Substitutions in a Minibinder Against a LytTR Family Protein

A lysine on a target helix offers both a positive charge and a long nonpolar stem, beside a largely hydrophobic stretch of strands. The target is a LytTR family DNA-binding domain-containing protein from Alishewanella, possibly just one domain of it. All structures here are models, and their effects on binding are calculated, not measured.

Target sequence: MYLKSELHYLLVVTTAGQALILANLKDAIGKCRELDGIQPHRSFWVSRSAIVRFKKLGREGVLVLHDHTEIPVSRSKVKAVQLFLEQAPLSSLSP

Starting 83-residue minibinder: SNSSASAAEIAKAKKRGRRLVKKLDRIAKKAKKKGSASKKTVDRLKGPVKSGKKLIKKTDDHEFLILLSAAISVSIDKYGPLS

The predicted pose of the binder on its target:
Amino acid sequence: MYLKSELHYLLVVTTAGQALILANLKDAIGKCRELDGIQPHRSFWVSRSAIVRFKKLGREGVLVLHDHTEIPVSRSKVKAVQLFLEQAPLSSLSP
Amino acid sequence: SNSSASAAEIAKAKKRGRRLVKKLDRIAKKAKKKGSASKKTVDRLKGPVKSGKKLIKKTDDHEFLILLSAAISVSIDKYGPLS
């Protein structure tokens, strides 16, 4: 599941469907702090459960999602994304 | 952690989502009646009301319900003063 900021709209994308809301990304992130996710780029927020892997491309990268969508990771966010992915997913905490 | 929420948590999230959709609908209607927003802006507010109602009814995805409510709440905060 992820959010994408577009001109005037916030696109909410999930397995159940998608919705286009007249809202900005920064404020929406502030209102859903209970969700486990990260902002890898100024225009995107991605839940941990959606991420398959990080693919580093020089000083930047992409997050590959389960639906094969590639979400950009800006240079300033690469370290934060790497640290976020070093945490075990909540669903895999019990051996 | 549990990736699926309980039926009670899902029901609570749906109730909150429906409440927020109703509030956004009221904001859009008041803004139209007062002339404080253009027809285009009113239509843009009403689009999420219609799509939000459908998705809340259709889904049991708790994470989505929380995210949808967060996005609608942002719209309420931004456009509530215009109504």
């Amino acid at each position: 599941m992820y959010l994408k900021s577009e001109l005037h709209y916030l696109l909410v994308v999930t397995t159940a469907g998608q919705a286009l809301i007249l809202a900005n990304l920064k404020d929406a992130i502030g209102k859903c702090r209970e969700l486990d996710g990260i902002q890898p780029h100024r225009s995107f927020w991605v839940s941990r459960s959606a991420i398959v892997r990080f693919k580093k491309l020089g000083r930047e990268g992409v997050l590959v999602l389960h639906d094969h969508t590639e979400i950009p990771v800006s240079r300033s966010k690469v370290k934060a994304v790497q640290l976020f992915l070093e945490q075990a997913p909540l669903s895999s905490l019990s051996p | 952690s549990n990736s699926s929420a309980s039926a009670a948590e899902i029901a609570k999230a749906k109730k909150r989502g429906r409440r927020l959709v109703k509030k956004l609908d009221r904001i859009a209607k008041k803004a139209k009646k007062k002339g404080s927003a253009s027809k285009k802006t009113v239509d843009r507010l009403k689009g999420p009301v219609k799509s939000g109602k459908k998705l809340i009814k259709k889904t049991d995805d708790h994470e989505f319900l929380i995210l949808l409510s967060a996005a609608i709440s942002v719209s309420i905060d931004k456009y509530g003063p215009l109504s």

That lysine is K31. The binder's third helix lies against it, while its second helix crosses the target's strands. All substitutions are in the binder, and each design is compared with the parent sequence, the best found so far.

Q: How does I66F + A71F fare?

A: Predicted binding is greatly reduced. In the third helix, I66 rests against target E34 and L35, and A71 against target I21. With phenylalanines there, no reliable complex emerges, perhaps because the rings crowd the interface.

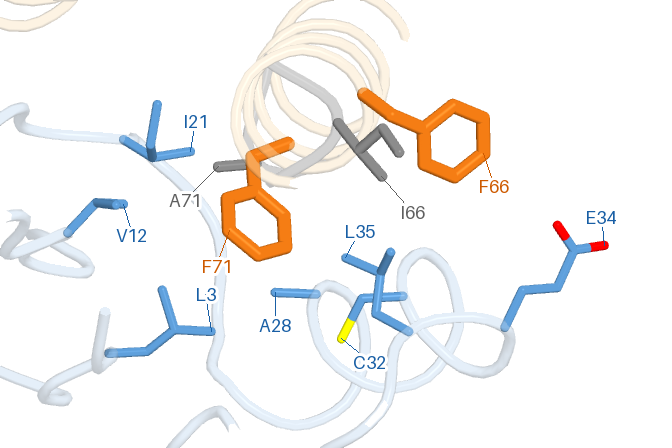
A71F and I66F near target I21, E34 and L35, with old side chains gray, new ones orange and target residues blue. Each close-up shows one of several predicted models, with close polar atoms joined by dashes; the discussion ignores those that don't recur across predictions.

Q: What about L55H + A71I?

A: Predicted binding is essentially unchanged, so the parent stays. I71 keeps target I21 and adds A23, but H55 only grazes target A19, which leucine covered. Contacts elsewhere also slip, so gains and losses may cancel.

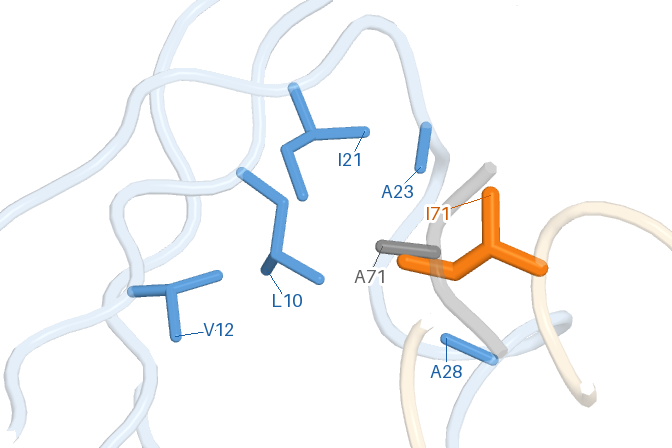
A71I beside target I21 and A23.

Q: What does R44W + S73Q + V74A do?

A: It is computed to be unfavorable. The parent's R44 lies on target Y9 and L22, S73 on K31, and V74 among A23, D27, A28 and K31. The new placement is uncertain, though alanine would plausibly underfill valine's niche.

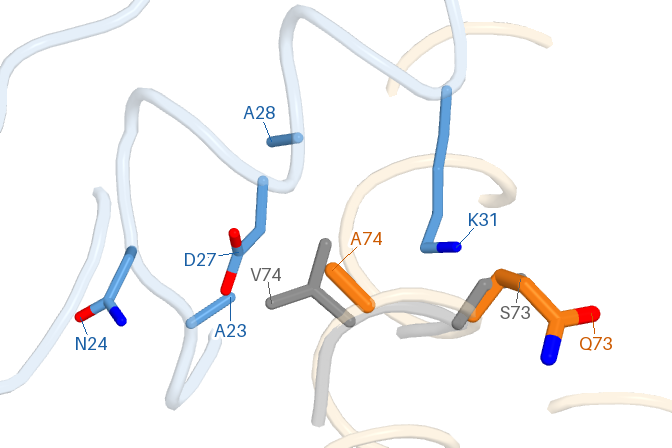
V74A and S73Q near target D27, A28 and K31.

Q: How does L67I + A70V + Y79L compare?

A: The calculation strongly disfavors it. Originally L67 reaches target M1, L3, V12, C32 and L35, A70 meets K31, and Y79 meets L22. Two added beta-branched residues may strain the helix, but no dependable model confirms this.

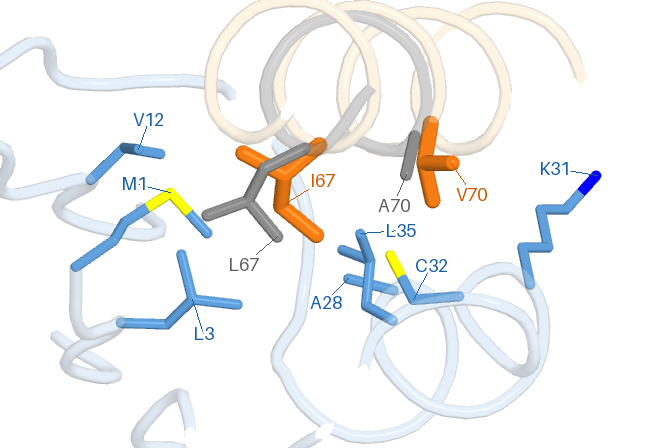
L67I and A70V near target M1, K31 and L35.

Q: What follows from L67A + S73D?

A: Predicted binding is greatly improved, and this becomes the parent sequence. D73 keeps serine's contact with target K31 and adds a salt bridge. A67 retains only target M1, while binder D61 gains a hydrogen bond to target T14. Charge pairing and a better-seated helix could both contribute.

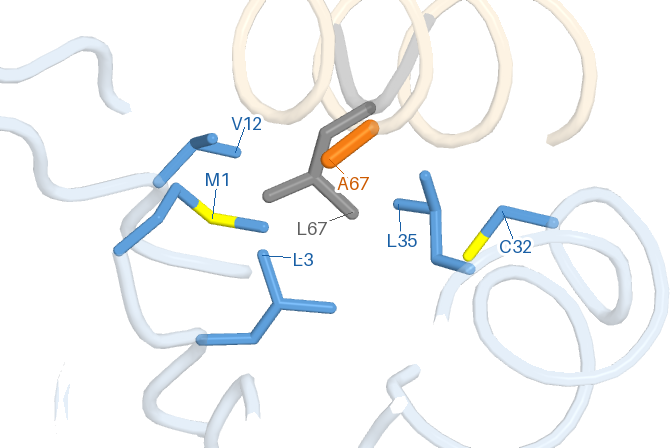
L67A among target M1, L3, V12, C32 and L35.

Q: What happens with I66R + A70V?

A: The pair is predicted to diminish binding sharply. R66 forms a salt bridge with target E34 and keeps L35, and V70 adds target A28 to K31 and C32. However, binder D61 loses target T14 and binder E63 loses L35, suggesting that added bulk shifts the helix.

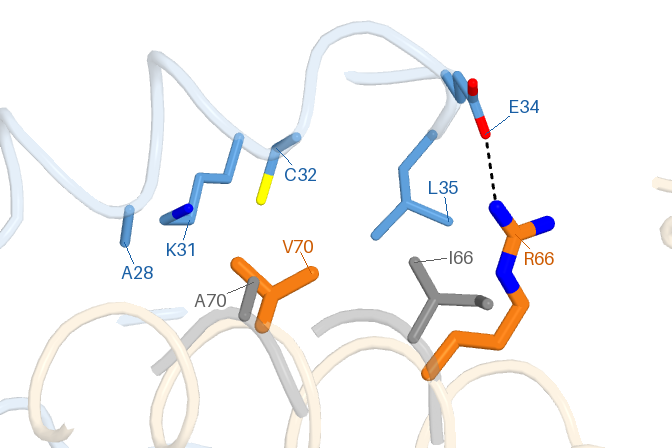
A70V and I66R near target A28, K31, E34 and L35.

Q: How does L45R + L55K + A71P fare?

A: It is computed to be highly unfavorable, with no trustworthy placement. Charges replace leucines that touched target L22, G17 and Q18. Proline, replacing the alanine against target I21, probably disrupts the third helix.

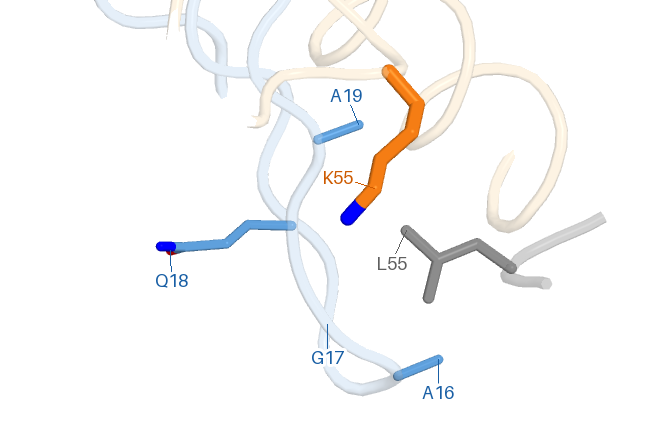
L55K, laid onto the earlier design's pose, near target G17 and Q18.

Q: And K58I + T59F + A71V?

A: Predicted binding is much reduced. The parent's K58 has no lasting contact, loop residue T59 brushes target A16, and A71 meets target I21. The new complex is too uncertain to reveal a cause.

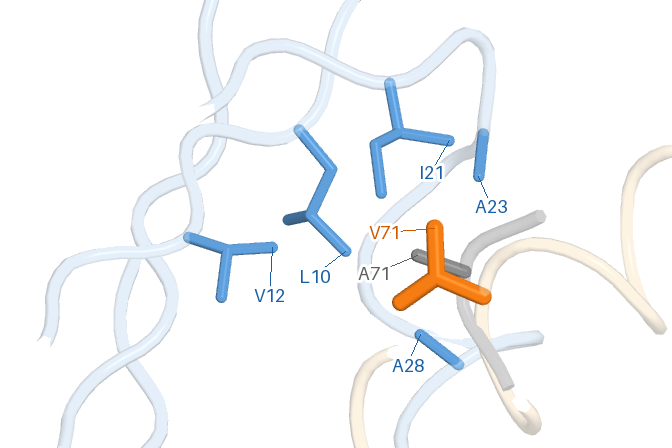
A71V near target V12 and I21.

Q: What does I66V + A71V do?

A: The calculation disfavors it. V71 extends beyond target I21 to L3, L10 and V12, but the shorter V66 loses target E34, and binder A70 loses C32. Extra hydrophobic contact at one position apparently does not ensure a better overall fit.

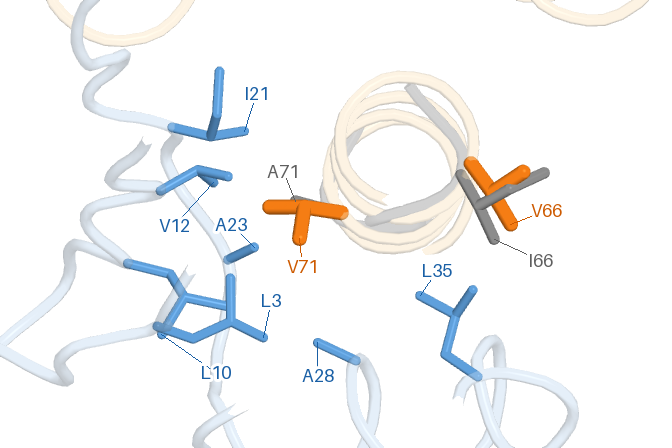
A71V and I66V near target L10, V12, I21 and L35.

Q: How does L55I + F64A + I72V compare?

A: It is predicted to boost binding and is carried forward. I55 adds target A16 and A19 to G17 and Q18, and binder S51 gains A19. A64 keeps target T14 but releases V12, while V72, like isoleucine, just skims I21. Removing the ring may let the second helix settle, though no substitution is tested alone.

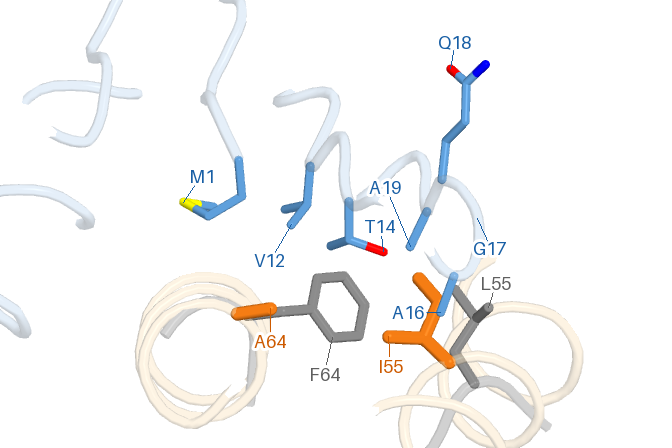
L55I and F64A near target T14 and A16 through A19.

Q: What about A70R + A71N?

A: Predicted binding is heavily reduced, and no convincing complex forms. The alanines lay against target K31, C32 and I21. Arginine may repel K31, and asparagine is a poor partner for nonpolar I21.

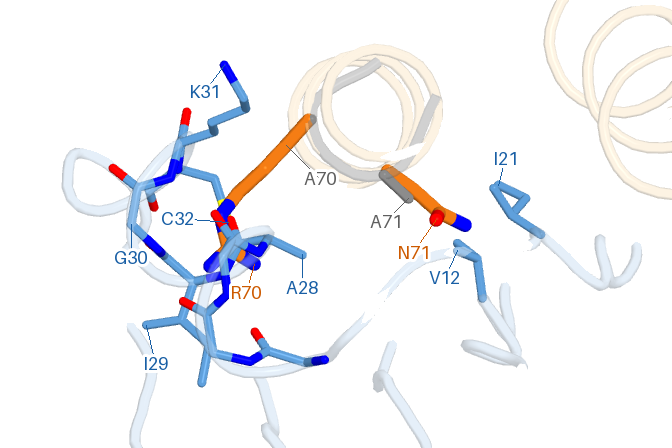
A71N and A70R, laid onto the earlier design's pose, near target I21, K31 and C32.

Q: What follows from S1W + D73M + V74N?

A: The calculation strongly disfavors this design. M73 touches target K31 but cannot keep the salt bridge. N74 hydrogen-bonds to target D27 and the N24 backbone but loses A28, and the previously free terminus now grazes target L93. The new bonds apparently cannot replace charge pairing and nonpolar fit.

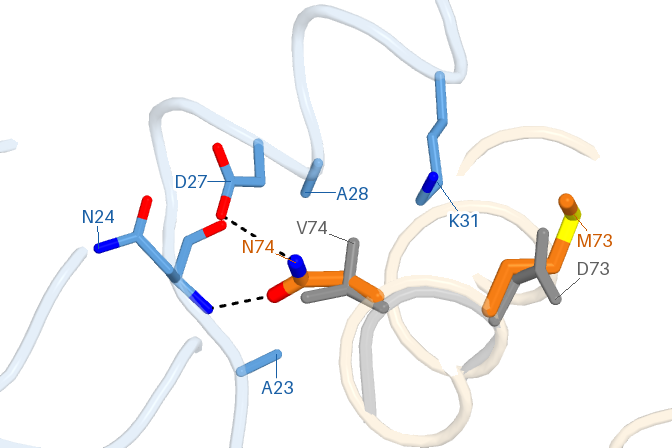
V74N and D73M near target N24, D27 and K31.

Q: How does I55L + A67L + S75A fare?

A: Predicted binding is reduced. L67 reaches beyond target M1 to L3, V12, L35 and W45, but L55 loses target Q18 and A19. A75 lacks the hydroxyl that bonded to the target's L22 backbone, and binder R44 loses its bond to Y9. These losses may outweigh leucine's reach.

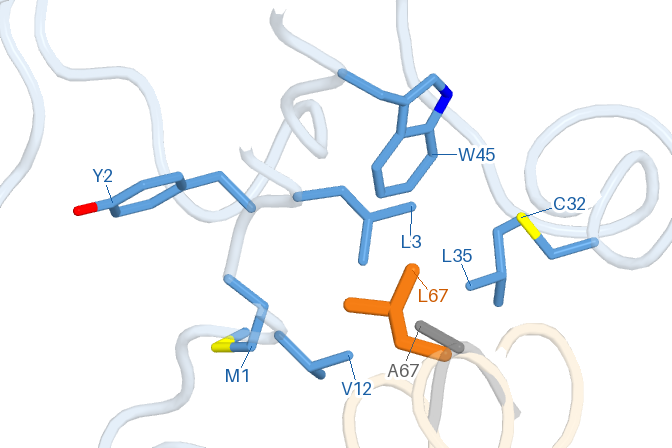
A67L among target M1, L3, V12, L35 and W45.

Q: What does P48I + V74T do?

A: It is predicted to diminish binding greatly. I48 adds target L22 to I21, but T74 loses target D27 and A28, and binder R44 leaves Y9. Threonine resembles valine in shape, so its polarity may be at fault, although replacing proline could also reshape the second helix.

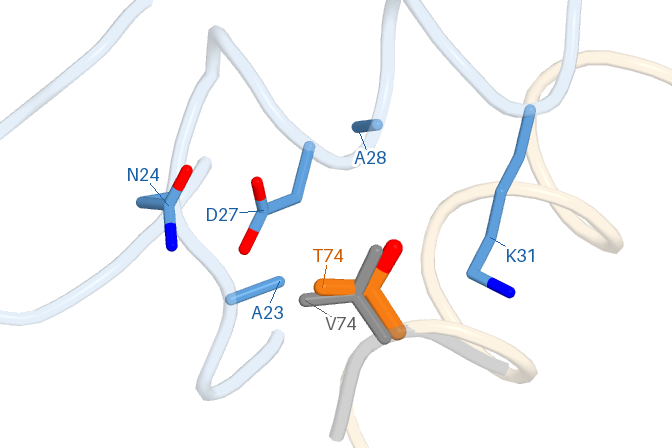
V74T near target A23, D27, A28 and K31.

Q: And S51N + A64E?

A: Predicted binding is about the same, and the parent is retained. N51 keeps target A19, while E64 keeps T14, adds M1 and hydrogen-bonds to T15. The cost of drawing a carboxylate out of water may offset that bonding.

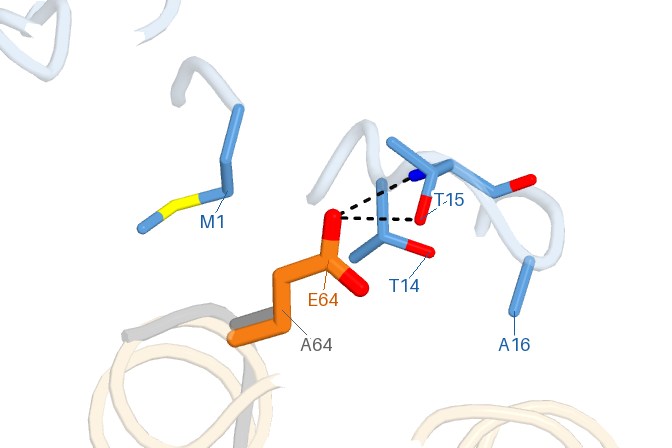
A64E beside target M1, T14 and T15.

Q: How does S1Y + S75Q + Y79F compare?

A: It is computed to be very unfavorable. Q75 preserves the bond to the target's L22 backbone and adds I21, F79 still meets L22, and Y1 finds target L90. These contacts do not explain the drop.

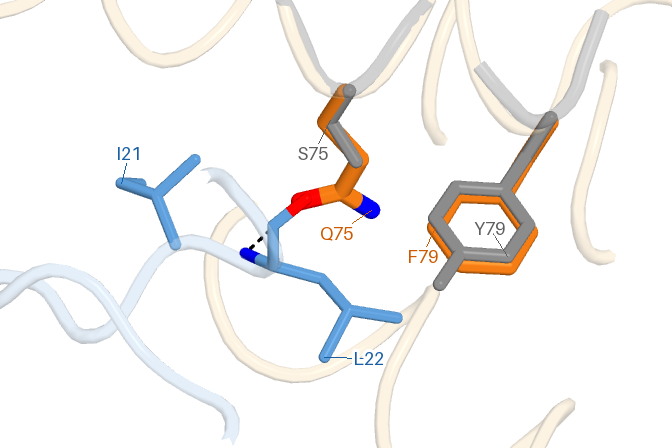
S75Q and Y79F beside target I21 and L22.

Q: What happens with R44V + I66V?

A: Predicted binding is reduced. V44 touches target Y9 and L22 but cannot make arginine's hydrogen bond to Y9. V66 meets target E34 as well as L35. The missing bond is one possible cause, the smaller side chain at 66 another.

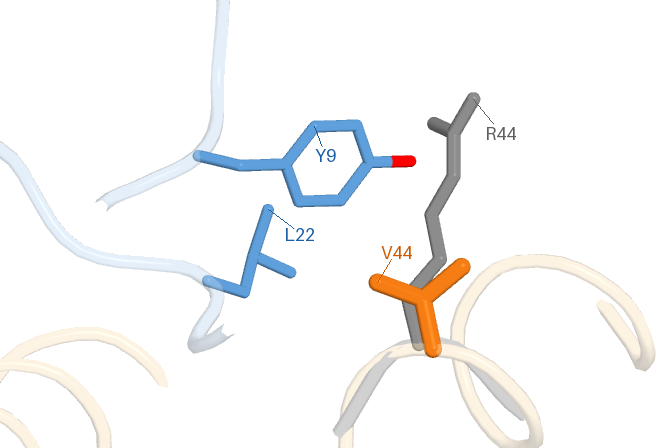
R44V beside target Y9 and L22.

Q: What about G47R + D61S?

A: The calculation favors it, making it the parent sequence. R47 lies along target L20, which glycine hardly reached, and S61 gives up a faint contact with target M1. Binder E63 gains M1 and a hydrogen bond to target S47. Arginine may help by covering L20 and steadying the second helix.

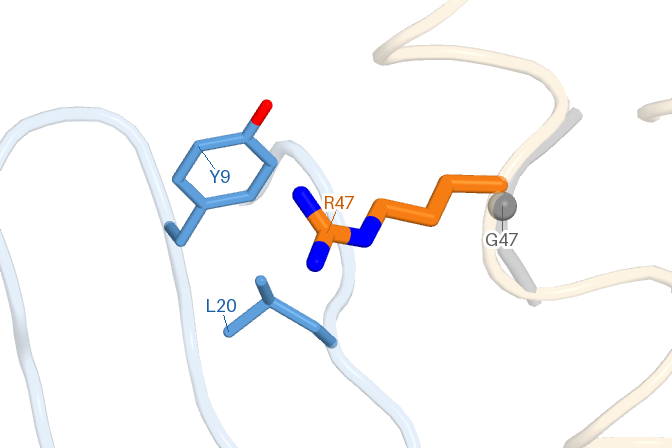
G47R near target Y9 and L20.

Q: How does K58R + H62R + E63I fare?

A: Predicted binding is practically unchanged, so the parent stays. R58 still only brushes target A16, and R62 makes no lasting contact. I63 keeps target M1 and L35 but loses hydrogen bonds to S47 and S49, perhaps offset by binder L68 meeting target V12.

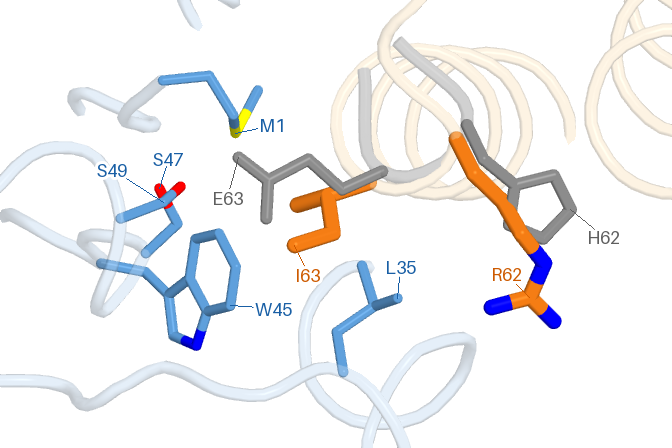
E63I and H62R near target M1, L35, S47 and S49.

The best design carries G47R + L55I + D61S + F64A + L67A + I72V + S73D. Its modelled interface is confident, and predicted binding is greatly improved over the start.

Final sequence: SNSSASAAEIAKAKKRGRRLVKKLDRIAKKAKKKGSASKKTVDRLKRPVKSGKKIIKKTDSHEALIALSAAVDVSIDKYGPLS

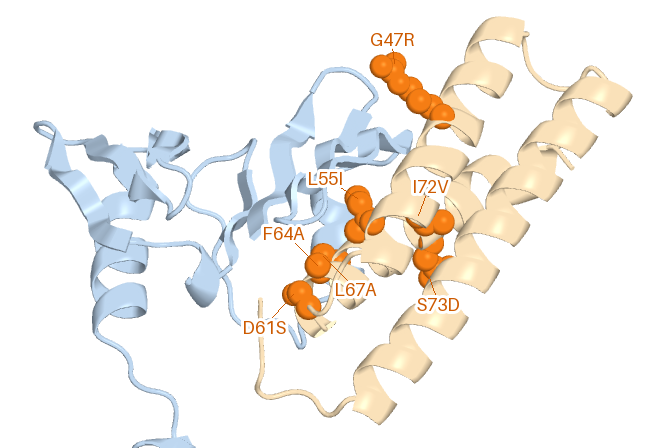
The whole final complex, with the target pale blue, the binder pale orange and side chains differing from the start as orange spheres.

Because substitutions came in groups, preferences at single positions are inferences. Around target K31, the predictions favor acidic binder residues D73 and D77, with nonpolar V74 nestled against target A23 and A28. Along the rest of the third helix they favor alanine at 64, 67, 70 and 71, isoleucine at 66 against target L35, serine at 75 bonding to the target's L22 backbone, and tyrosine at 79. Glutamate at 64 and isoleucine at 63 or 71 each appear tolerable in the designs tried.

Across the target's strands, the predictions favor binder R44 bonding to Y9, L45 on L22, R47 along L20, P48 on I21, and I55 over A16 to Q18. They argue against enlarging binder position 70, putting aromatic, polar or proline residues at 71, shrinking 74 or making it polar, and giving up the charge at 73. Added contacts alone are a poor guide: this target appears to want a closely seated helix with small side chains and well-placed charges.